# Shaping a minibinder against ISY1

The target is the pre-mRNA-splicing factor ISY1 homolog from Bilateria, possibly a single domain of it.

Target sequence: MPHSQERRPFLASECNELPKAEKWRRQIISEISKKVAQIQNAGLGEFKIRDLNDEINKLLREKGHWEVRIKELGGPDYRVRI

Starting 63-residue minibinder: MSEDDDELEEIREIVEERLRIFDEQLERFRRAPDGGPRSEARRKVIEAARRRLKQLLEKLEEQ

Modelled complex:
Amino acid sequence: MPHSQERRPFLASECNELPKAEKWRRQIISEISKKVAQIQNAGLGEFKIRDLNDEINKLLREKGHWEVRIKELGGPDYRVRI
Amino acid sequence: MSEDDDELEEIREIVEERLRIFDEQLERFRRAPDGGPRSEARRKVIEAARRRLKQLLEKLEEQ
């Protein structure tokens, strides 16, 4: 079988297919959920929480870039909540 | 879209619970006798972590 695992593009501008951009946005939300769950489950020291927080903030910025791209591709505007 | 909203809400709830834990830790420092420079340093690290997590919660509430 050919190698089938697709990696999320580093730049949202490289994605030209709305269903894929939506998939990448959902993947980012799932990654945020996993990191936030580590805050709950690890019995963490303060430095580990800082590191997780920094990682989550990076993911939130990337989620924003994908939301802009989704709008560009004709999808929903997630920045406006109904 | 409600599935994404539900997951984001669960994420916010976890962050809020961790903030409550930090508040309890900081309250113990307020009630405890002075524990010296190591205790003060730990309190300051906890306060900084709490501040960053509160900023994260504010960002999550904008989602």

The site is mostly helical. The target offers hydrophobic side chains, including Ile29, Ile32, Val36, Ile39, Ile49, Ile56 and Leu60, among polar and charged ones such as Arg25, Glu46, Asn53 and Arg81. The binder meets them with two helices.

Every structure and binding outcome here comes from computation, not measurement. Each trial mutates the best design so far and is compared with it.

## Both helices and the binder's ends

Q: Binder Arg52 rests against target Arg50, while binder Gln63 touches target Leu60 and hydrogen-bonds to Lys63 and Arg81. Does the R52N/Q63W variant show enhanced affinity?

A: No, predicted affinity is diminished, and no reliable pose emerges. Tryptophan may be a poor partner for target Lys63, though either mutation could be responsible.

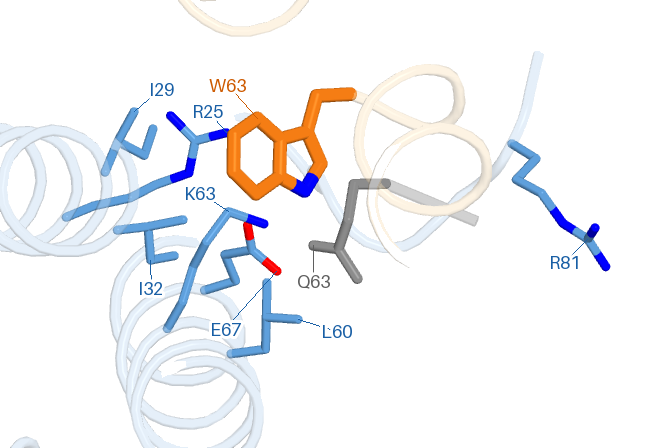
Q63W near target Leu60, Lys63 and Arg81, with the old side chain gray, the new one orange and target residues blue. Dashes in these pictures mark polar contacts in a single prediction; the text follows the consensus of the predictions, so the two can differ.

Q: Binder Met1 has no steady contact, Ile11 lies against target Ile32, Ser33 and Val36, and binder Arg18 hydrogen-bonds to target Ile39's backbone. Does M1Y/I11W/R18V compromise binding?

A: Yes, modelled binding is severely compromised, leaving the pose uncertain. Tryptophan may crowd the hydrophobic patch, and valine's side chain cannot replace arginine's hydrogen bond.

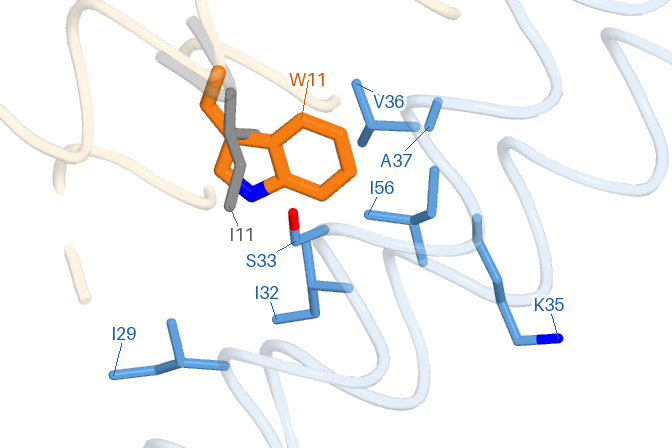
I11W, overlaid on the earlier pose, near target Ile32, Ser33 and Val36.

Q: Binder Glu7 contacts target Ile29 and Ser33, and binder Lys59 grazes target Asn57 and Leu60. Is E7K/K59N likely to gain or lose affinity?

A: Likely neither; predicted affinity holds, and the starting design is kept. Lys7 retains both contacts, and Asn59 hydrogen-bonds to target Asn57. Position 7 may rely more on its side-chain carbons than on its charge.

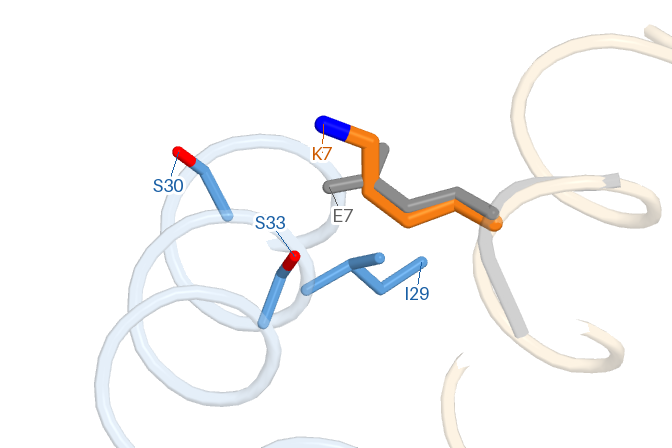
E7K beside target Ile29, Ser30 and Ser33.

Q: On the binder's second helix, Val45 touches target Glu46, and Leu56 meets target Asn53 and Ile56. Does V45I/L56E hurt binding?

A: Yes, it badly hurts predicted binding, with no dependable pose. Placing a charge against target Ile56 is a plausible cause, although V45I is not tested separately.

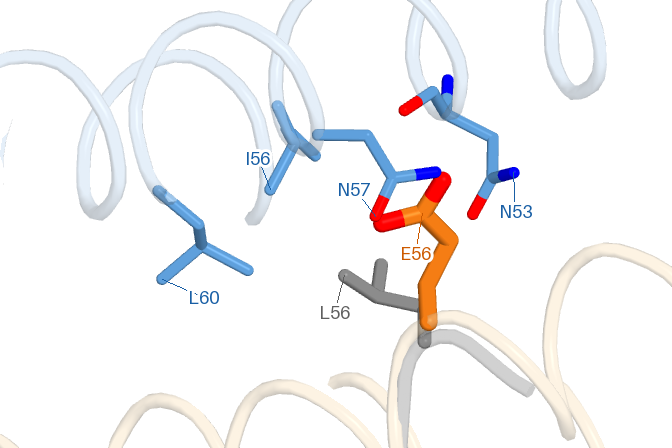
L56E, overlaid on the earlier pose, near target Asn53, Ile56 and Leu60.

## The rim and the hydrophobic center

Q: Neither Ile21 nor Glu62 of the binder touches the target consistently. Would I21R/E62A likely compromise the binder's hold?

A: Unlikely; the hold is predicted to tighten, and both mutations carry forward. Arg21 only brushes target Gln40, Ala62 skims target Arg81, and binder Glu7 stops packing against target Ser33. These contacts do not explain the gain.

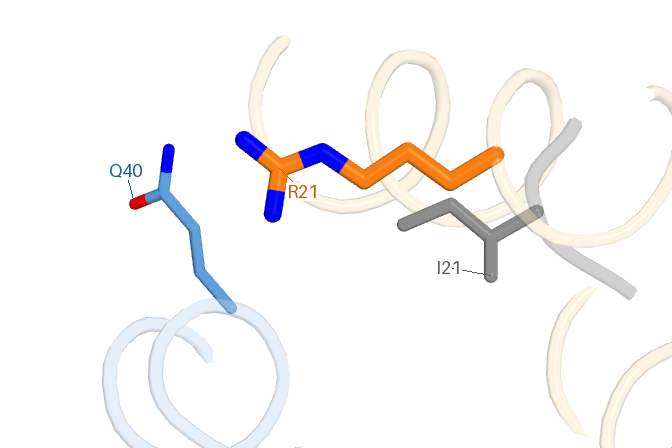
I21R beside target Gln40.

Q: Binder Phe22 sits against target Ile49, and binder Leu60 against the target's own Leu60. Is F22W/L60F a stronger binder?

A: No, it is predicted to be far weaker and cannot be placed reliably. Both mutations enlarge side chains already in contact, so crowding may be the problem.

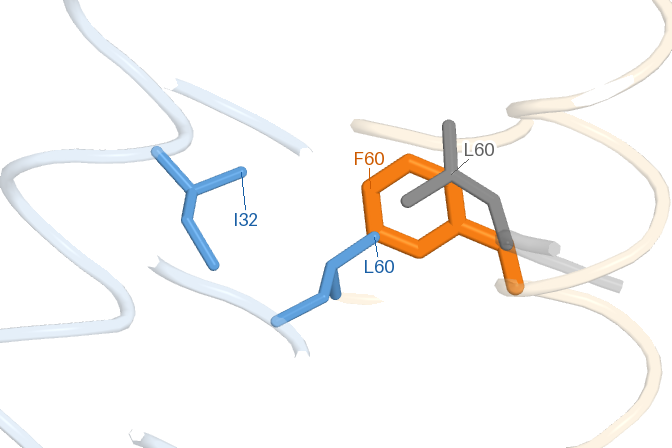
L60F near target Ile32 and Leu60.

Q: Binder Val15 contacts target Val36, and binder Glu61 has a backbone hydrogen bond with target Arg81. Does V15T/E61R enhance affinity over the best design so far?

A: No, computed affinity is diminished. Thr15 scarcely reaches target Val36, and Arg61 has no lasting contact. Binder Glu7 regains target Ser33, while binder Ala48 loses target Glu46. Threonine's hydroxyl may suit its hydrophobic neighbor poorly, and the lost hydrogen bond may also matter.

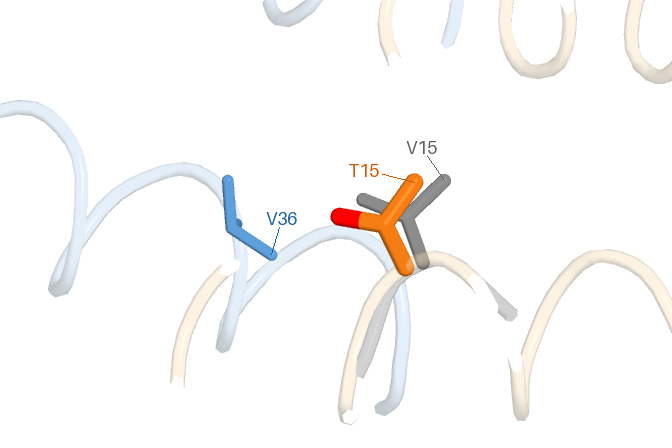
V15T beside target Val36.

Q: Binder Leu8 leans on target Ile29, and binder Ala49 on target Ile49. Does L8V/A49Q compromise binding?

A: Yes, predicted binding is greatly compromised, and the pose is unresolved. Valine may be too short for its contact, while glutamine brings a longer, polar side chain to a hydrophobic spot.

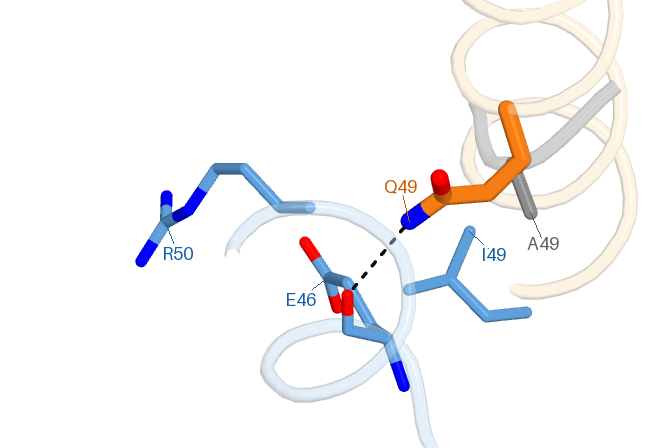
A49Q near target Glu46, Ile49 and Arg50.

Q: Binder Arg18 hydrogen-bonds to the backbone of target Ile39 and Ala42, and binder Lys59 lies along target Asn57. Should R18W/K59N gain or lose affinity?

A: It is expected to lose a great deal, with no trustworthy pose. K59N is tolerated alongside E7K, so suspicion falls on R18W, whose rigid ring probably cannot reproduce arginine's hydrogen bonds.

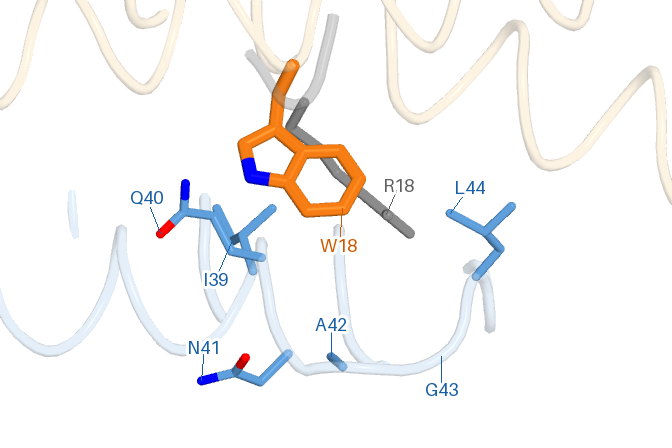
R18W near target Ile39, Gln40 and Ala42.

Q: Binder Leu53 touches target Ile39, while binder Gln63 contacts target Leu60 and hydrogen-bonds to Lys63. Does L53I/Q63F hurt binding?

A: Yes, it hurts modelled binding. Both new residues keep the hydrophobic contacts, but the bond to target Lys63 disappears, as does binder Arg52's backbone bond with target Asn53. Those polar losses may account for the decline.

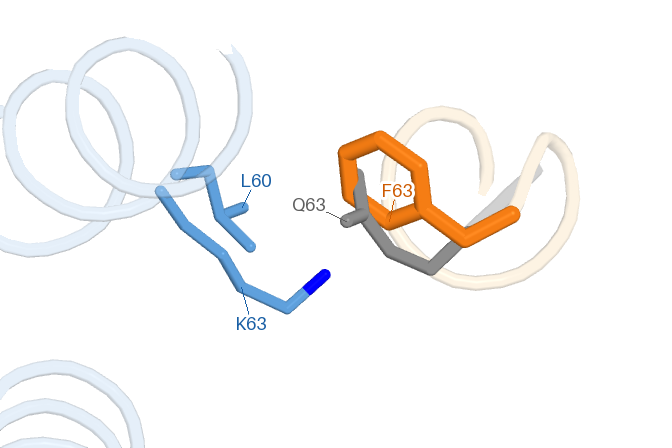
Q63F beside target Leu60 and Lys63.

Q: Binder Ile11 covers target Ile32, Ser33 and Val36. Binder Arg52 sits against the like-charged target Arg50 and has a backbone bond with Asn53. Would I11M/R52T likely loosen the hold?

A: Unlikely; the modelled hold tightens, and both mutations are kept. In a shifted pose, Met11 contacts target Ile32 and Ser33, while Thr52 hydrogen-bonds to target Asn53 and Asn57 and touches Ile56. Binder Glu7 and Leu8 gain target Ser30 and Ile82, respectively, as some second-helix packing is lost. Relief of charge repulsion may help, but neither mutation is tested alone.

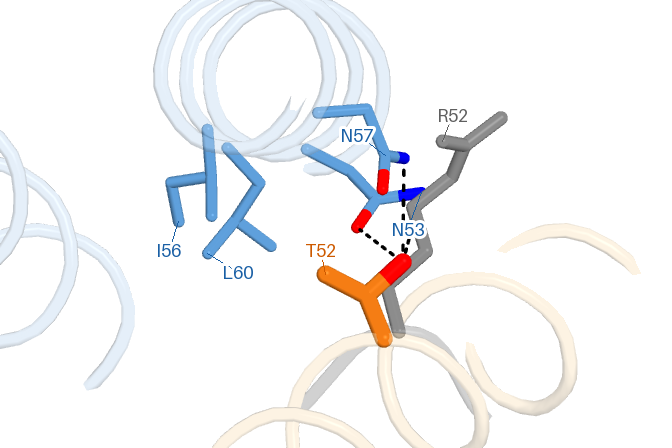
R52T, with the old binder overlaid on the new pose, near target Asn53, Ile56 and Asn57.

Q: Binder Leu8 now rests on target Ile82, and binder Leu56 lightly touches target Ile32, Val36, Leu60 and Ile82. Is L8E/L56F a stronger binder?

A: No, it is computed to be much weaker, without a clear pose. Glutamate puts charge at a hydrophobic contact, and phenylalanine may fit poorly in leucine's space.

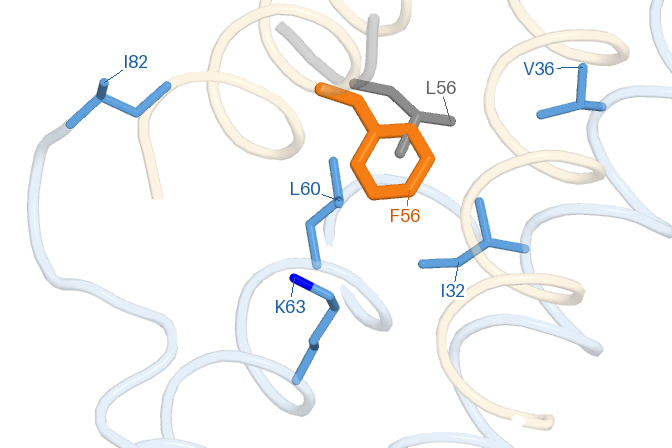
L56F among target Ile32, Val36, Leu60 and Ile82.

## The charged flanks and their neighbors

Q: Binder Phe22 contacts target Ile39, binder Val45 meets target Glu46, Ile49 and Arg50, and binder Ala48 grazes target Asn53. Does F22Y/V45S/A48R show enhanced affinity?

A: Yes, predicted affinity is greatly enhanced, and all three mutations carry forward. Ser45 hydrogen-bonds to target Glu46, Arg48 forms a salt bridge with it, and Tyr22 brushes target Leu44 and Ile49. The pose shifts again, with binder Glu7 bonding to target Ser33 instead of Ser30. Giving the target's carboxylate polar partners plausibly helps, though the credit belongs to the set.

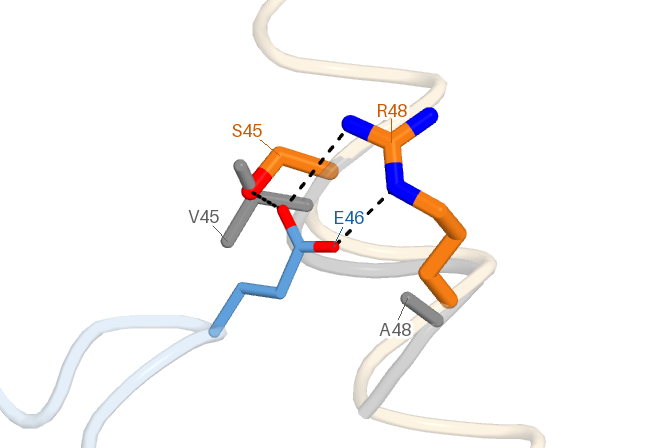
V45S and A48R around target Glu46, with the old binder overlaid on the new pose.

Q: Binder Ser45 hydrogen-bonds to target Glu46, and binder Gln63 to target Lys63 and Arg81. Does S45N/Q63Y compromise binding?

A: Yes, predicted binding falls sharply. Asn45 still touches target Glu46 and Tyr63 touches target Leu60, but the hydrogen bonds vanish. New contacts elsewhere, including a salt bridge from binder Asp4 to target Arg26, apparently cannot compensate.

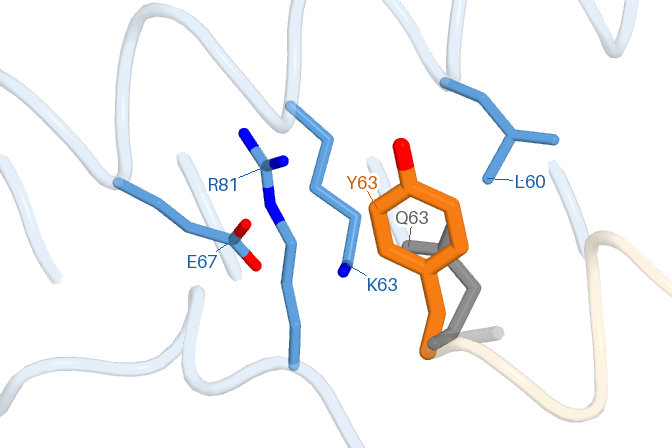
Q63Y near target Leu60, Lys63 and Arg81.

Q: Binder Asp4 forms a salt bridge with target Arg25 and touches Ile29, while binder Leu56 meets target Ile56. Is D4P/L56P likely to gain or lose affinity?

A: A large loss is predicted, and no convincing pose appears. Proline lacks the backbone hydrogen that helices rely on, so it may distort the second helix; at position 4 it also removes the charge.

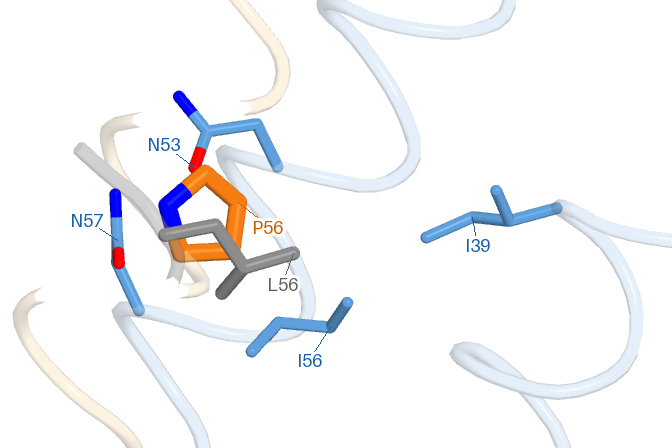
L56P near target Asn53, Ile56 and Asn57.

Q: Binder Asp4 pairs with target Arg25, and binder Lys59 lies across target Asn57 and Leu60. Does D4N/K59F hurt binding?

A: Yes, computed binding suffers badly. Asn4 only skims target Arg26, and Phe59 settles against target Ile29 and Lys63. The pose shifts, and target Glu46 loses its hydrogen bond from binder Ser45 and its packing with Arg48. The missing charge and new ring may together draw the binder out of alignment.

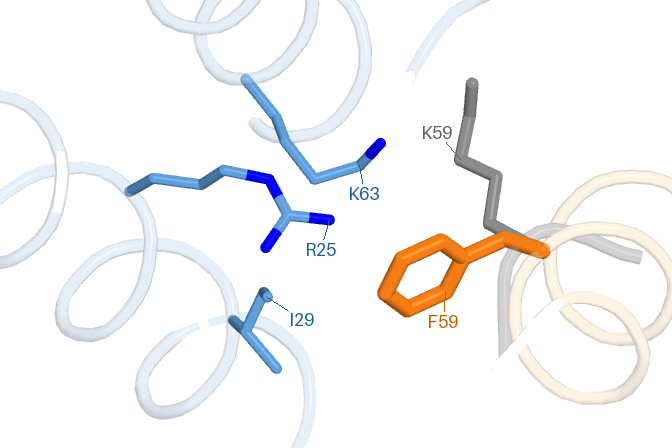
K59F, with the old binder overlaid on the new pose, near target Arg25, Ile29 and Lys63.

Q: Binder Glu7 touches target Ile29 and hydrogen-bonds to Ser33, binder Ala49 grazes target Glu46 and Ile49, and binder Leu53 contacts target Ile39 and Ile49. Would E7F/A49H/L53T likely compromise the hold?

A: Yes, the predicted hold is far weaker, with no reliable pose. Phenylalanine's side chain cannot keep the hydrogen bond, histidine may crowd alanine's space, and threonine offers less hydrophobic surface. Any of these could contribute.

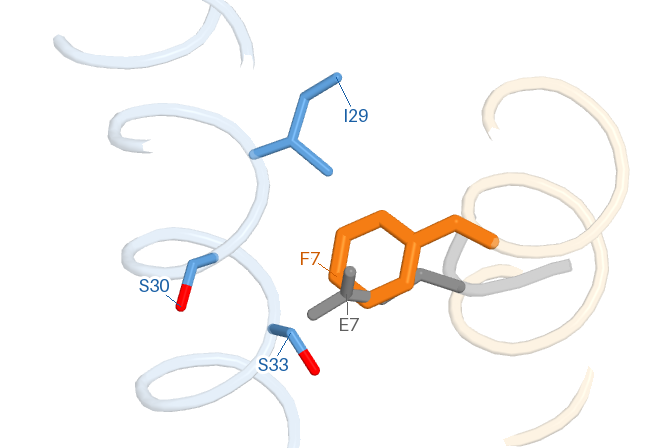
E7F beside target Ile29, Ser30 and Ser33.

## The whole interface

The best design overall comes from the F22Y/V45S/A48R trial and also carries I11M, I21R, R52T and E62A. It is predicted to bind far better than the start, with a confidently modelled interface.

Final sequence: MSEDDDELEEMREIVEERLRRYDEQLERFRRAPDGGPRSEARRKSIERARRTLKQLLEKLEAQ

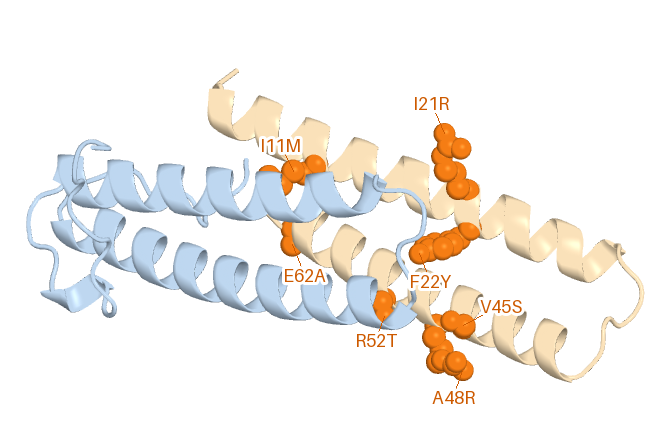
The final complex, with the target pale blue, the binder pale orange and side chains that differ from the start as orange spheres.

The predictions favor an aliphatic center with matched polar groups around it. On the binder's first helix, Met11 and Ile14 cover the patch around target Ile32 and Val36. They are flanked by an acidic Asp4 for target Arg25 and a long hydrogen-bond donor, Arg18, for target Ile39's backbone.

On the second helix, the models favor a small hydroxyl at 45 and a positive charge at 48, both facing target Glu46. They also favor a compact, neutral threonine at 52 and leucines at 53 and 56 against target Ile39, Ile49 and Ile56. At the binder's tip, Gln63 supplies a hydrogen bond to target Lys63.

Because mutations always come in groups here, the cautions are inferences. The predictions argue against aromatics at binder positions 11, 18, 60 and 63, larger residues at 49, removing the charge at 4, shortening or charging Leu8, and putting a charge, an aromatic ring or proline in place of Leu56.